# Fitting an antibody to a DUF1488 protein

The target is a DUF1488 domain-containing protein, possibly just one domain of it. Its site is a patch of strands bordered by loops and part of a helix, offering exposed backbone alongside polar and charged side chains.

Target sequence: MEQSLRNFALSHNGQSVTFDIVVQKRAIGCSITRDALERHFWLERGADESHLSKAFGNGQRRITAVAERKALAKGSTHVLITADDFEYR

Starting antibody Fv: VH: QVQLVQSGAEVKKPGSSVKVSCKASGYTFSSMILSWVRQAPGQGLEYLGIIVPSYGEANYNEKFKGRVTITADKSTSTAYMELSSLRSEDTAVYYCARLYHPPSTRNAPPAVWGQGTMVTVSS VL: DVVMTQSPLSLPVTLGQPASISCRSSQSLLGDDGINYLYWFQQRPGQSPRRLIYEASNRDSGVPDRFSGSGSGTDFTLKISRVEAEDVGVYYCMQNLYWPLTFGQGTKLEIK

In silico complex, binder last:
């Protein structure tokens, strides 16, 4: 079953991107911070909202994979994805 | 401007099934997460389950798993809830509602409730 | 399941006086994003519920400013600064952080 993102949007303060995923038939709300996009997806510091959306789109597959892993671990309806979620060891 | 319009009231016999429809308008149906909630007469609100129409997958409150089936038809922008093996305690108003969306989205639509569908199960 | 406990369950109020409704959850509703996933709904007699407050303290569009929400973690409050006749109905809190979604029992507000 292929996971596809629907409705992604900027948060009210513009400091994150919000989106939905479905994991094991559960709808999970997700957010990824601007900091994570800056550190791992080539978003320039201070870039505007259109660049934020573009950085998210370019990284969407990897971001979704991390969100799924984290959602399975937390068991909540919402997960926050930060720069640390892309760092190993 | 989002509206959720539900099918009309139903009177059912114990042991039968009911299927309630919920048609969405005024917003992209596939971008919604639609919840089903019921309210027995004089009682509080009870969650049944949700569907994400873009995936076609439903998640159910464990209490109703096995008796409830929630589906969506993107071509008609309509969600359905079917409750089987009806009993008198299933008599309630059944609502579809948009209760969940990522809470910090700038473009998130407001919460919306359908008008409710009275289902009466009488023996 | 997260248990949502409201008090009082019945709330008679004199017109023009304040009202306060408490909601307590069995688990913290403060997400790792700093948002409290707590919502307040109003159900007027014979009507569908409508959302008043989202994320503990934010008023929905079209909701009068006499309604306010507060609290964090496990303890939340809905306040009506001056009760009006149209405020009669049942008020529910709902949590949306843990599966399944759960509601409080409801608080019936009446004019005495």
């Amino acid at each position: 079953m292929e996971q596809s993102l629907r409705n992604f949007a900027l948060s009210h303060n513009g400091q994150s991107v919000t989106f939905d995923i479905v994991v094991q038939k559960r709808a999970i709300g997700c957010s990824i911070t601007r900091d994570a996009l800056e550190r791992h997806f080539w978003l320039e510091r201070g870039a505007d909202e259109s660049h934020l959306s573009k950085a998210f789109g370019n990284g969407q597959r990897r971001i979704t994979a991390v969100a799924e892993r984290k959602a399975l671990a937390k068991g909540s309806t919402h997960v926050l994805i930060t720069a640390d979620d892309f760092e190993y060891r | 401007q989002v509206q959720l319009v539900q099918s009309g009231a139903e009177v059912k016999k114990p042991g039968s099934s009911v299927k309630v429809s919920c048609k969405a308008s005024g917003y992209t149906f596939s971008s919604m997460i639609l919840s089903w909630v019921r309210q027995a007469p004089g009682q509080g609100l009870e969650y049944l389950g949700i569907i994400v129409p873009s995936y076609g997958e439903a998640n159910y409150n464990e209490k109703f798993k096995g008796r409830v089936t929630i589906t969506a038809d993107k071509s008609t922008s309509t969600a359905y809830m079917e409750l089987s093996s009806l009993r008198s305690e299933d008599t309630a108003v059944y609502y579809c509602a948009r209760l969940y969306h990522p809470p910090s989205t700038r473009n998130a639509p407001p919460a919306v409730w359908g008008q409710g569908t009275m289902v009466t199960v009488s023996s | 399941d997260v248990v949502m406990t409201q008090s009082p369950l019945s709330l008679p109020v004199t017109l023009g006086q304040p009202a306060s409704i408490s909601c307590r959850s069995s688990q913290s509703l403060l997400g790792d994003d700093g948002i409290n996933y707590l919502y307040w709904f109003q159900q007027r007699p014979g009507q569908s519920p409508r959302r008043l407050i989202y994320e503990a303290s934010n008023r929905d569009s079209g909701v009068p400013d006499r309604f306010s929400g507060s609290g964090s973690g496990t303890d939340f409050t809905l306040k009506i600064s001056r009760v009006e006749a149209e405020d009669v109905g049942v008020y529910y809190c709902m949590q949306n952080l843990y599966w399944p979604l759960t509601f409080g029992q409801g608080t019936k507000l009446e004019i005495k």

All structures and effects on binding here are computed estimates, not measurements. H: and L: mark the binder's heavy and light chains, and target residues have no prefix. Numbering is sequential along each chain. Each variant is built from and compared with the working design, the best so far.

## CDR-L3 and the heavy-chain loops

The L:Y98S variant's predicted affinity sinks below that of the starting design. L:Tyr98 rests against Ser76, whereas with serine the binder cannot be placed reliably. The ring probably supplies surface that a small side chain cannot.

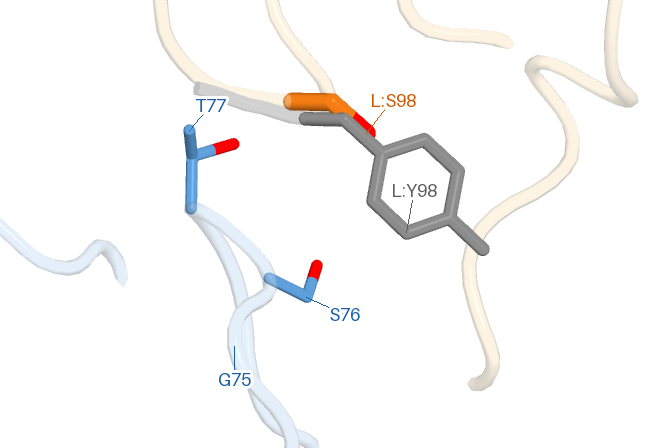
L:Y98S beside Gly75, Ser76 and Thr77, with the old side chain gray, the new one orange and target residues blue. Dashes in these pictures mark polar contacts in a single prediction; the text goes by what most predictions agree on, which may be fewer bonds.

Together, H:V52I, H:Y55N, H:Y100I and H:T105D render the binder far less potent in the prediction. Beforehand, H:Val52 and H:Tyr55 cover Val22, and H:Thr105 meets Ala9 and Thr18. H:Tyr55 hydrogen-bonds to the backbone of Ser4, and H:Tyr100 to that of Gly29 and Thr77. The variant's placement is uncertain, and no single replacement can be blamed.

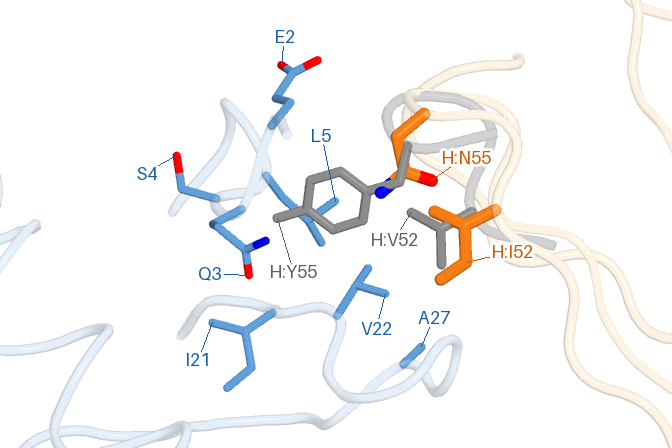
H:Y55N and H:V52I near Ser4, Ile21 and Val22.

With L:W99Y, modelled engagement of the target improves. Tyrosine keeps tryptophan's contacts with Arg26 and Thr77 and adds a hydrogen bond to the Ala27 backbone, so a ring tipped with a hydroxyl seems to suit this spot. Elsewhere, H:Tyr100 gains a hydrogen bond to Asp20, and H:Arg106 to the His12 backbone. This becomes the working design.

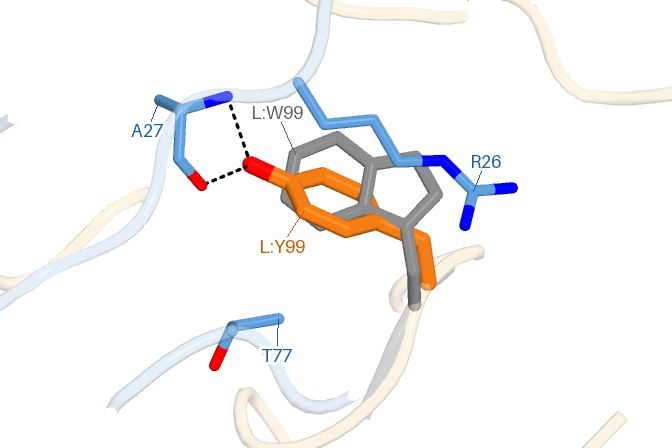
L:W99Y among Arg26, Ala27 and Thr77.

## CDR-H3 along the strands

Carrying H:P103F and L:Y99S, the binder is expected to bind worse. Proline touches Thr18 and Gly29, while phenylalanine spreads over Asn7 to Ala9 and Thr18 to Asp20. L:Ser99 loses the Ala27 bond and only grazes Arg26 and Thr77. The binder shifts, shedding heavy-chain contacts with Val22, Lys25 and Ala27, losses that may outweigh the new packing.

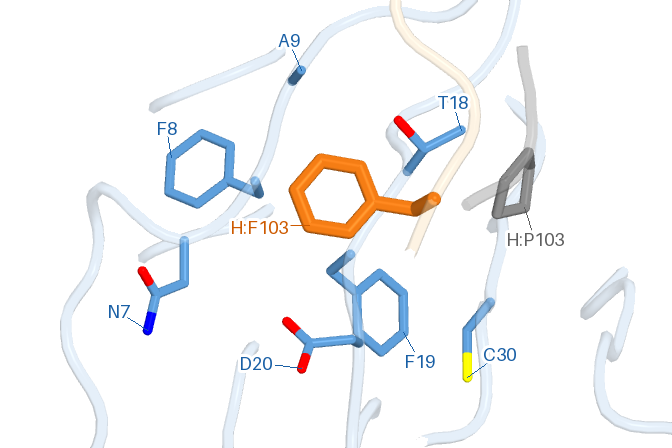
H:P103F beside Asn7 to Ala9 and Thr18 to Asp20.

H:Y100L with H:R106Q is predicted to give a weaker binder. Leucine cannot reproduce tyrosine's hydrogen bonds to Asp20 and the Gly29 backbone, and it finds no lasting contact. Glutamine stays against His12 but lacks arginine's bond to that backbone and its salt bridge with Glu49. Either loss could matter.

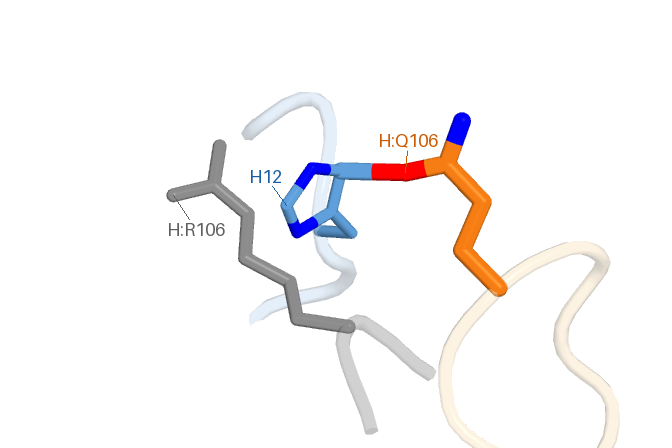
H:R106Q at His12, with the old binder laid onto the new pose.

The prediction for H:T28S, H:Y100R, H:P103R and H:S104R is improved binding. H:Arg103 lies against Thr18, Phe19, Gly29 and His78, and its backbone hydrogen-bonds to Thr18 and Asp20. Unlike proline, it has a backbone NH to donate, which may help. H:Arg104 replaces a loosely engaged serine, reaching Asn7 and Phe8 and holding Asp20 by both backbone bond and salt bridge.

H:Arg100 trades tyrosine's hydrogen bonds for a bond to the Ala27 backbone, while neither residue at H:28 engages steadily here. The credit belongs to the group, and all four replacements enter the working design.

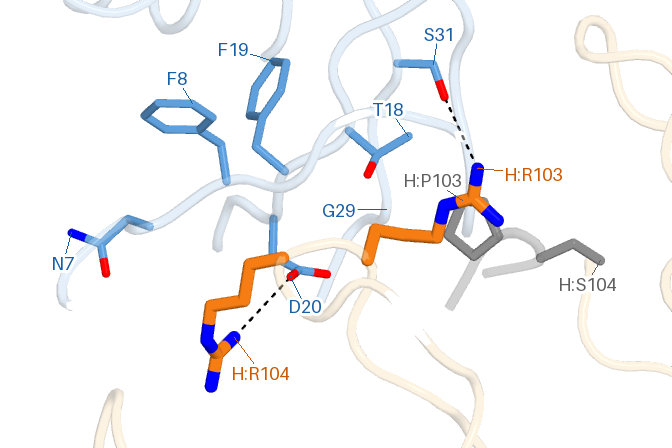
H:P103R and H:S104R near Asn7, Thr18 and Asp20, with the old binder laid onto the new pose.

With H:N59Q, H:R100D, H:R103S and H:R106G, computed affinity falls far below the working design's. H:Asp100 and H:Ser103 let go of the strands, H:Gln59 only brushes Lys25 and Arg26, and glycine removes the Glu49 salt bridge. Even the unchanged H:Arg104 loses its backbone bond to Asp20, bonding to Thr18 instead, which suggests that the loop's contacts depend on one another.

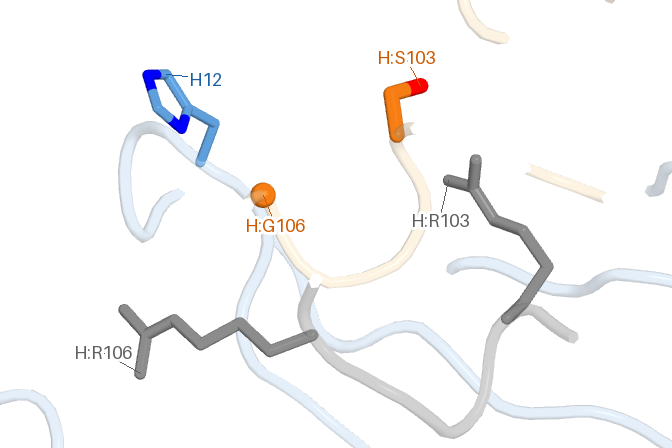
H:R103S and H:R106G with His12, the old binder laid onto the new pose.

H:Y55T, H:R100K, H:R103F and L:Y98F leave the binder much less potent in the model. Threonine gives up Val22 and a bond to the Asp20 backbone, and lysine touches Ala27 without bonding to it. H:Phe103 keeps its backbone bond to Asp20 but turns toward Asn7, Phe8 and Ala9. L:Phe98 retains Ser76 but not Gly75. Even conservative replacements can drop specific contacts.

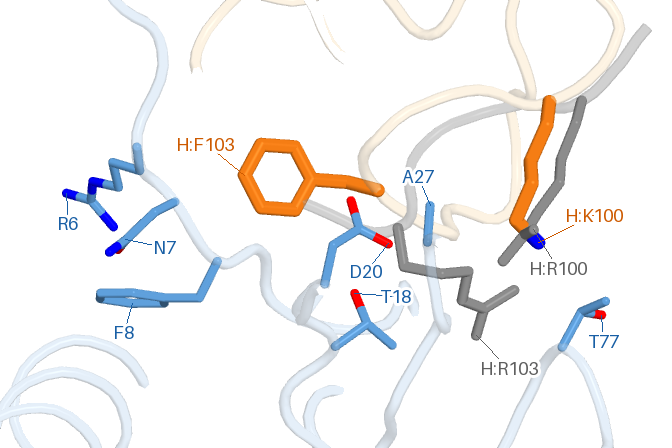
H:R103F and H:R100K with Asn7, Phe8, Asp20 and Ala27.

Predicted engagement is reduced by H:R100N with H:R103P. Asparagine loses Ala27, and proline keeps only Gly29. The backbone bonds from H:103 disappear, as does that from H:Arg104 to Asp20. This fits the idea that proline interrupts the loop's pairing with the strand, though its effect is not isolated.

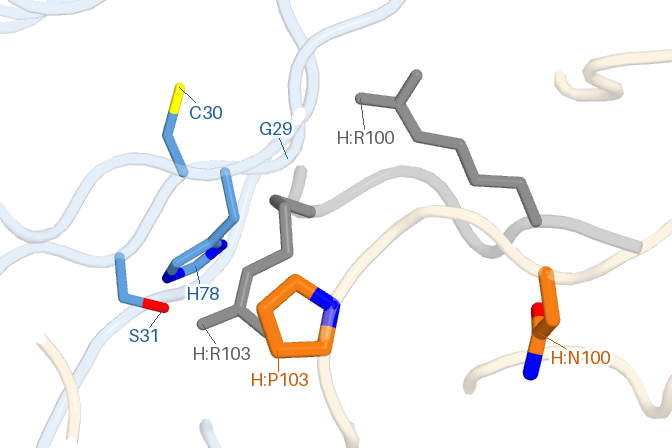
H:R103P and H:R100N near Gly29 and His78, with the old binder laid onto the new pose.

Carrying H:R103K and H:R104G, the binder is expected to bind like the working design. Lysine reproduces the contacts of H:Arg103. Glycine loses Asn7, Phe8 and the salt bridge, yet keeps the backbone bond to Asp20, so the main chain may be what counts at H:104. Neither replacement is carried forward.

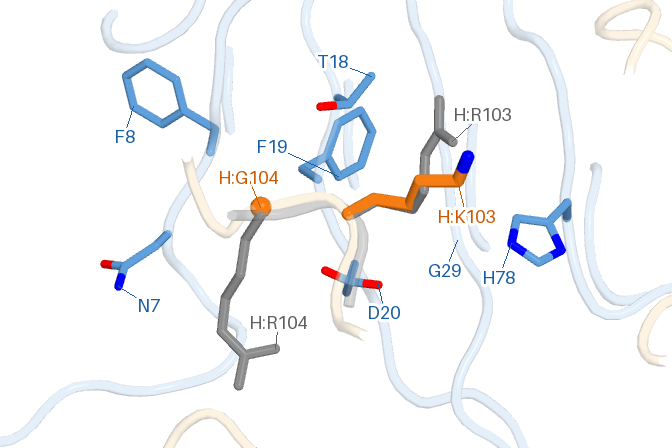
H:R103K and H:R104G around Thr18, Phe19 and Asp20.

## CDR-H2, CDR-H3 and their light-chain neighbours

H:Y55W is predicted to be about neutral. Tyrosine touches Val22 and bonds to the Asp20 backbone, whereas tryptophan lies across Asp20, Ile21, Val22 and Ala27. Broader packing may offset the lost bond. The working design keeps tyrosine.

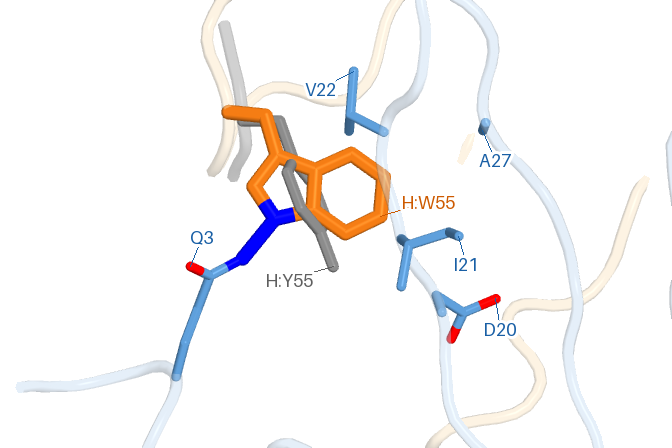
H:Y55W beside Asp20, Ile21, Val22 and Ala27.

For H:R103Y, the model indicates impaired binding. Tyrosine makes the same backbone bonds and touches the same residues as arginine, so the contacts do not explain the result. Since lysine is tolerated, a flexible, positively charged side chain may fit better than a ring.

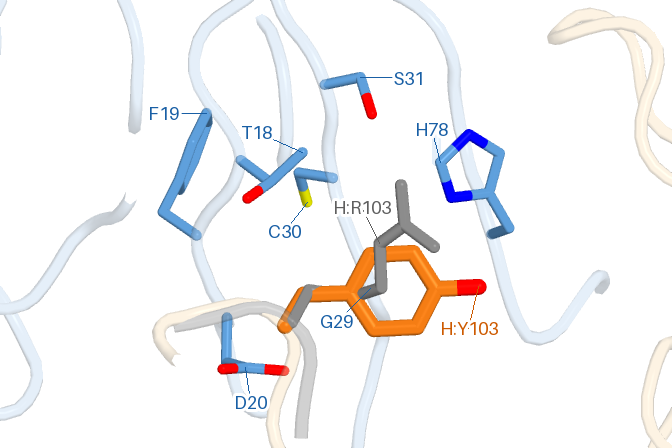
H:R103Y among Thr18, Asp20, Gly29 and His78.

The variant with H:R100N, H:R103G, L:D32G and L:Y99K drops far below the working design in predicted affinity. It removes the arginines lying along the strands, the salt bridge from L:Asp32 to Lys74, and the tyrosine bonded to Ala27. No dependable arrangement emerges, so the new contacts are unknown.

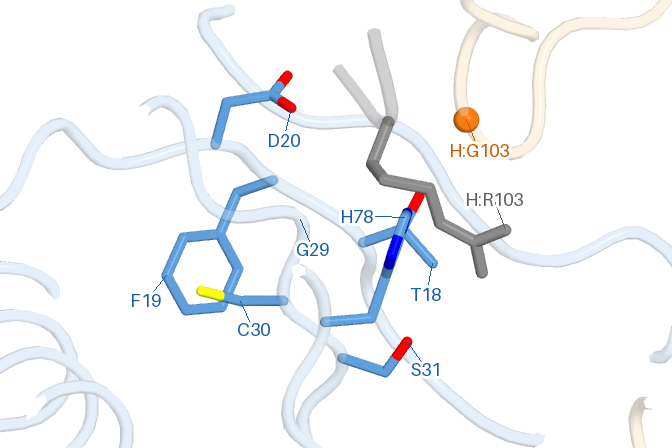
H:R103G near Thr18, Asp20 and Gly29, with the variant laid onto the earlier design's pose.

H:Y55W, H:R104G, H:R106N and L:Y37W leave modelled potency about where it was. H:Trp55 covers Leu5, Ile21, Val22 and Ala27, L:Trp37 preserves the contact with His78, and H:Gly104 again keeps its backbone bond. H:Asn106 only skims Ala9 and Leu10. The salt bridges to Asp20 and Glu49 are gone, so they seem either dispensable or offset by the larger rings. The working design is unchanged.

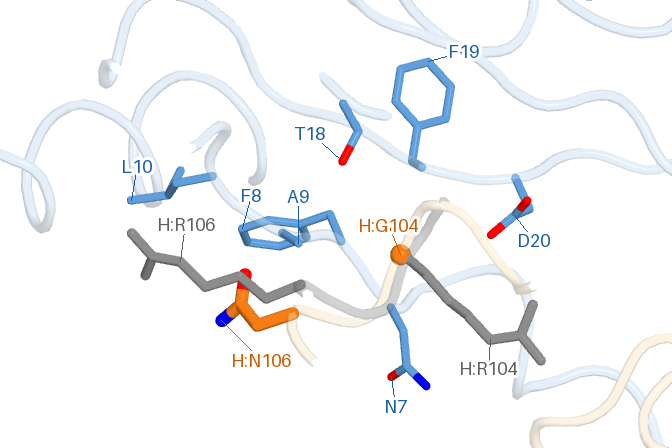
H:R104G and H:R106N near Asn7, Ala9, Leu10 and Asp20.

## Around Thr77 and His78

With H:P110K and L:N96D, computed engagement improves. Neither proline nor lysine at H:110 holds the target steadily, and L:Asp96 makes the same backbone bond to Thr77 as asparagine. H:Arg100 even loses some packing against Ala27. The contacts offer no explanation for the gain. Both replacements join the working design.

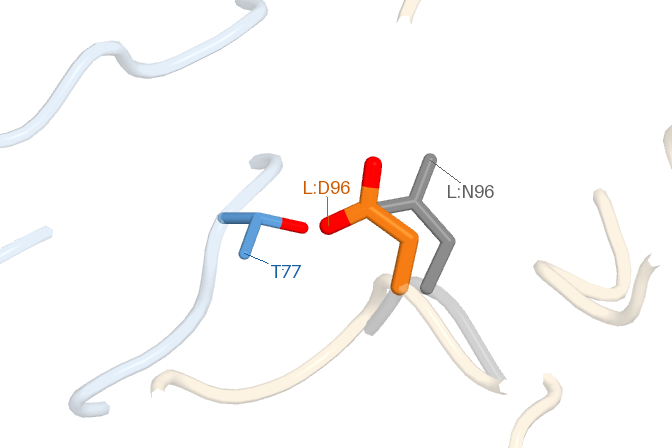
L:N96D beside Thr77.

Carrying H:Y55I, H:N59E, H:R104L and L:Y37N, the binder is expected to bind far worse. The old residues touch Val22, Lys25, Asn7 and His78, respectively, and the new ones cannot be placed with confidence. Losing the rings at H:55 and L:37 is a plausible cause, since tryptophan is tolerated at both, but the other replacements may contribute.

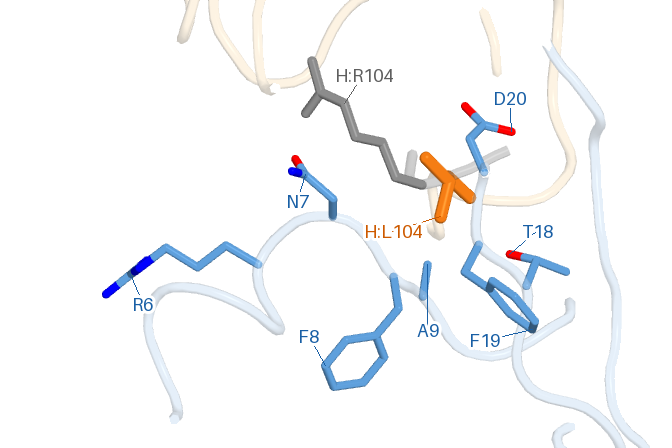
H:R104L near Asn7, Phe8 and Asp20.

L:D33L with L:Y99F is predicted to make a much weaker binder. Leucine settles against Leu80, which aspartate hardly reaches. Phenylalanine keeps Arg26 and Thr77 and adds Ile28 and Ser76, but has no hydroxyl for the Ala27 backbone. That bond may matter more than added packing, although the lost charge at L:33 could also be responsible.

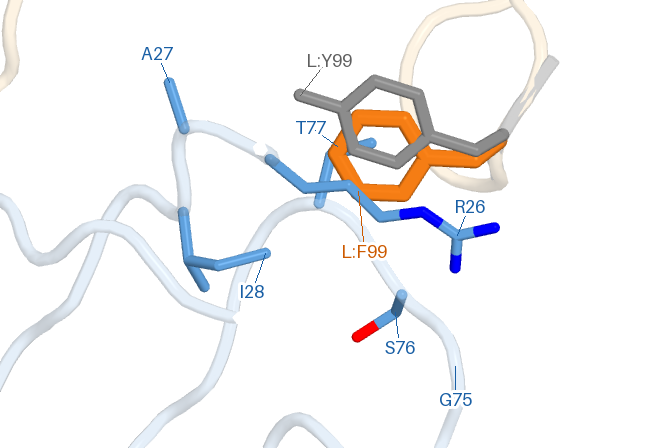
L:Y99F among Arg26, Ala27, Ile28 and Thr77.

## The whole interface

The best design carries H:T28S, H:Y100R, H:P103R, H:S104R, H:P110K, L:N96D and L:W99Y. It is predicted to bind far better than the start, with moderate confidence in its modelled interface.

Final sequences: VH: QVQLVQSGAEVKKPGSSVKVSCKASGYSFSSMILSWVRQAPGQGLEYLGIIVPSYGEANYNEKFKGRVTITADKSTSTAYMELSSLRSEDTAVYYCARLRHPRRTRNAPKAVWGQGTMVTVSS VL: DVVMTQSPLSLPVTLGQPASISCRSSQSLLGDDGINYLYWFQQRPGQSPRRLIYEASNRDSGVPDRFSGSGSGTDFTLKISRVEAEDVGVYYCMQDLYYPLTFGQGTKLEIK

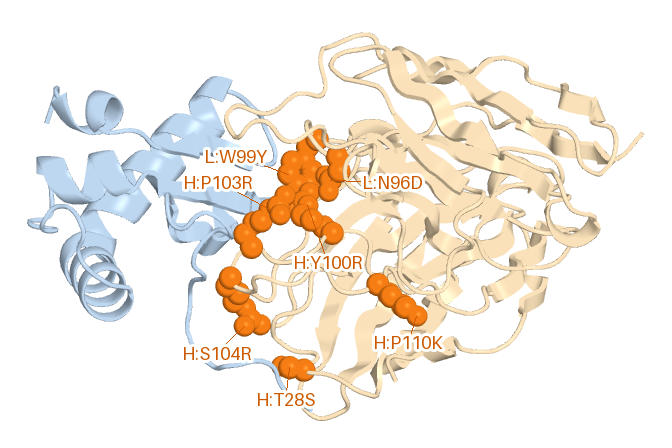
The final complex, with the target pale blue, the binder pale orange and side chains that differ from the start as orange spheres.

The predictions favor a binder rich in hydrogen bonds that involve backbone. The clearest case is tyrosine at L:99, which rests on Arg26 and Thr77 while bonding to Ala27. In CDR-H3, they favor a long, positive side chain at H:103, with the main chain of H:103 and H:104 engaging the stretch from Thr18 to Asp20. Arginine at H:100 also appears useful, as does the pairing of H:Lys110 with L:Asp96, though none of these is tested alone.

Around this core, the predictions favor keeping tyrosine at L:98 and, less certainly, aromatic rings at H:55 and L:37 and the CDR-L1 aspartates. The side chains at H:104 and H:106 look more forgiving. The choices to avoid are rings, proline or small residues at H:103, shorter side chains at H:100, and replacements that cost L:99 its bond to the target's backbone.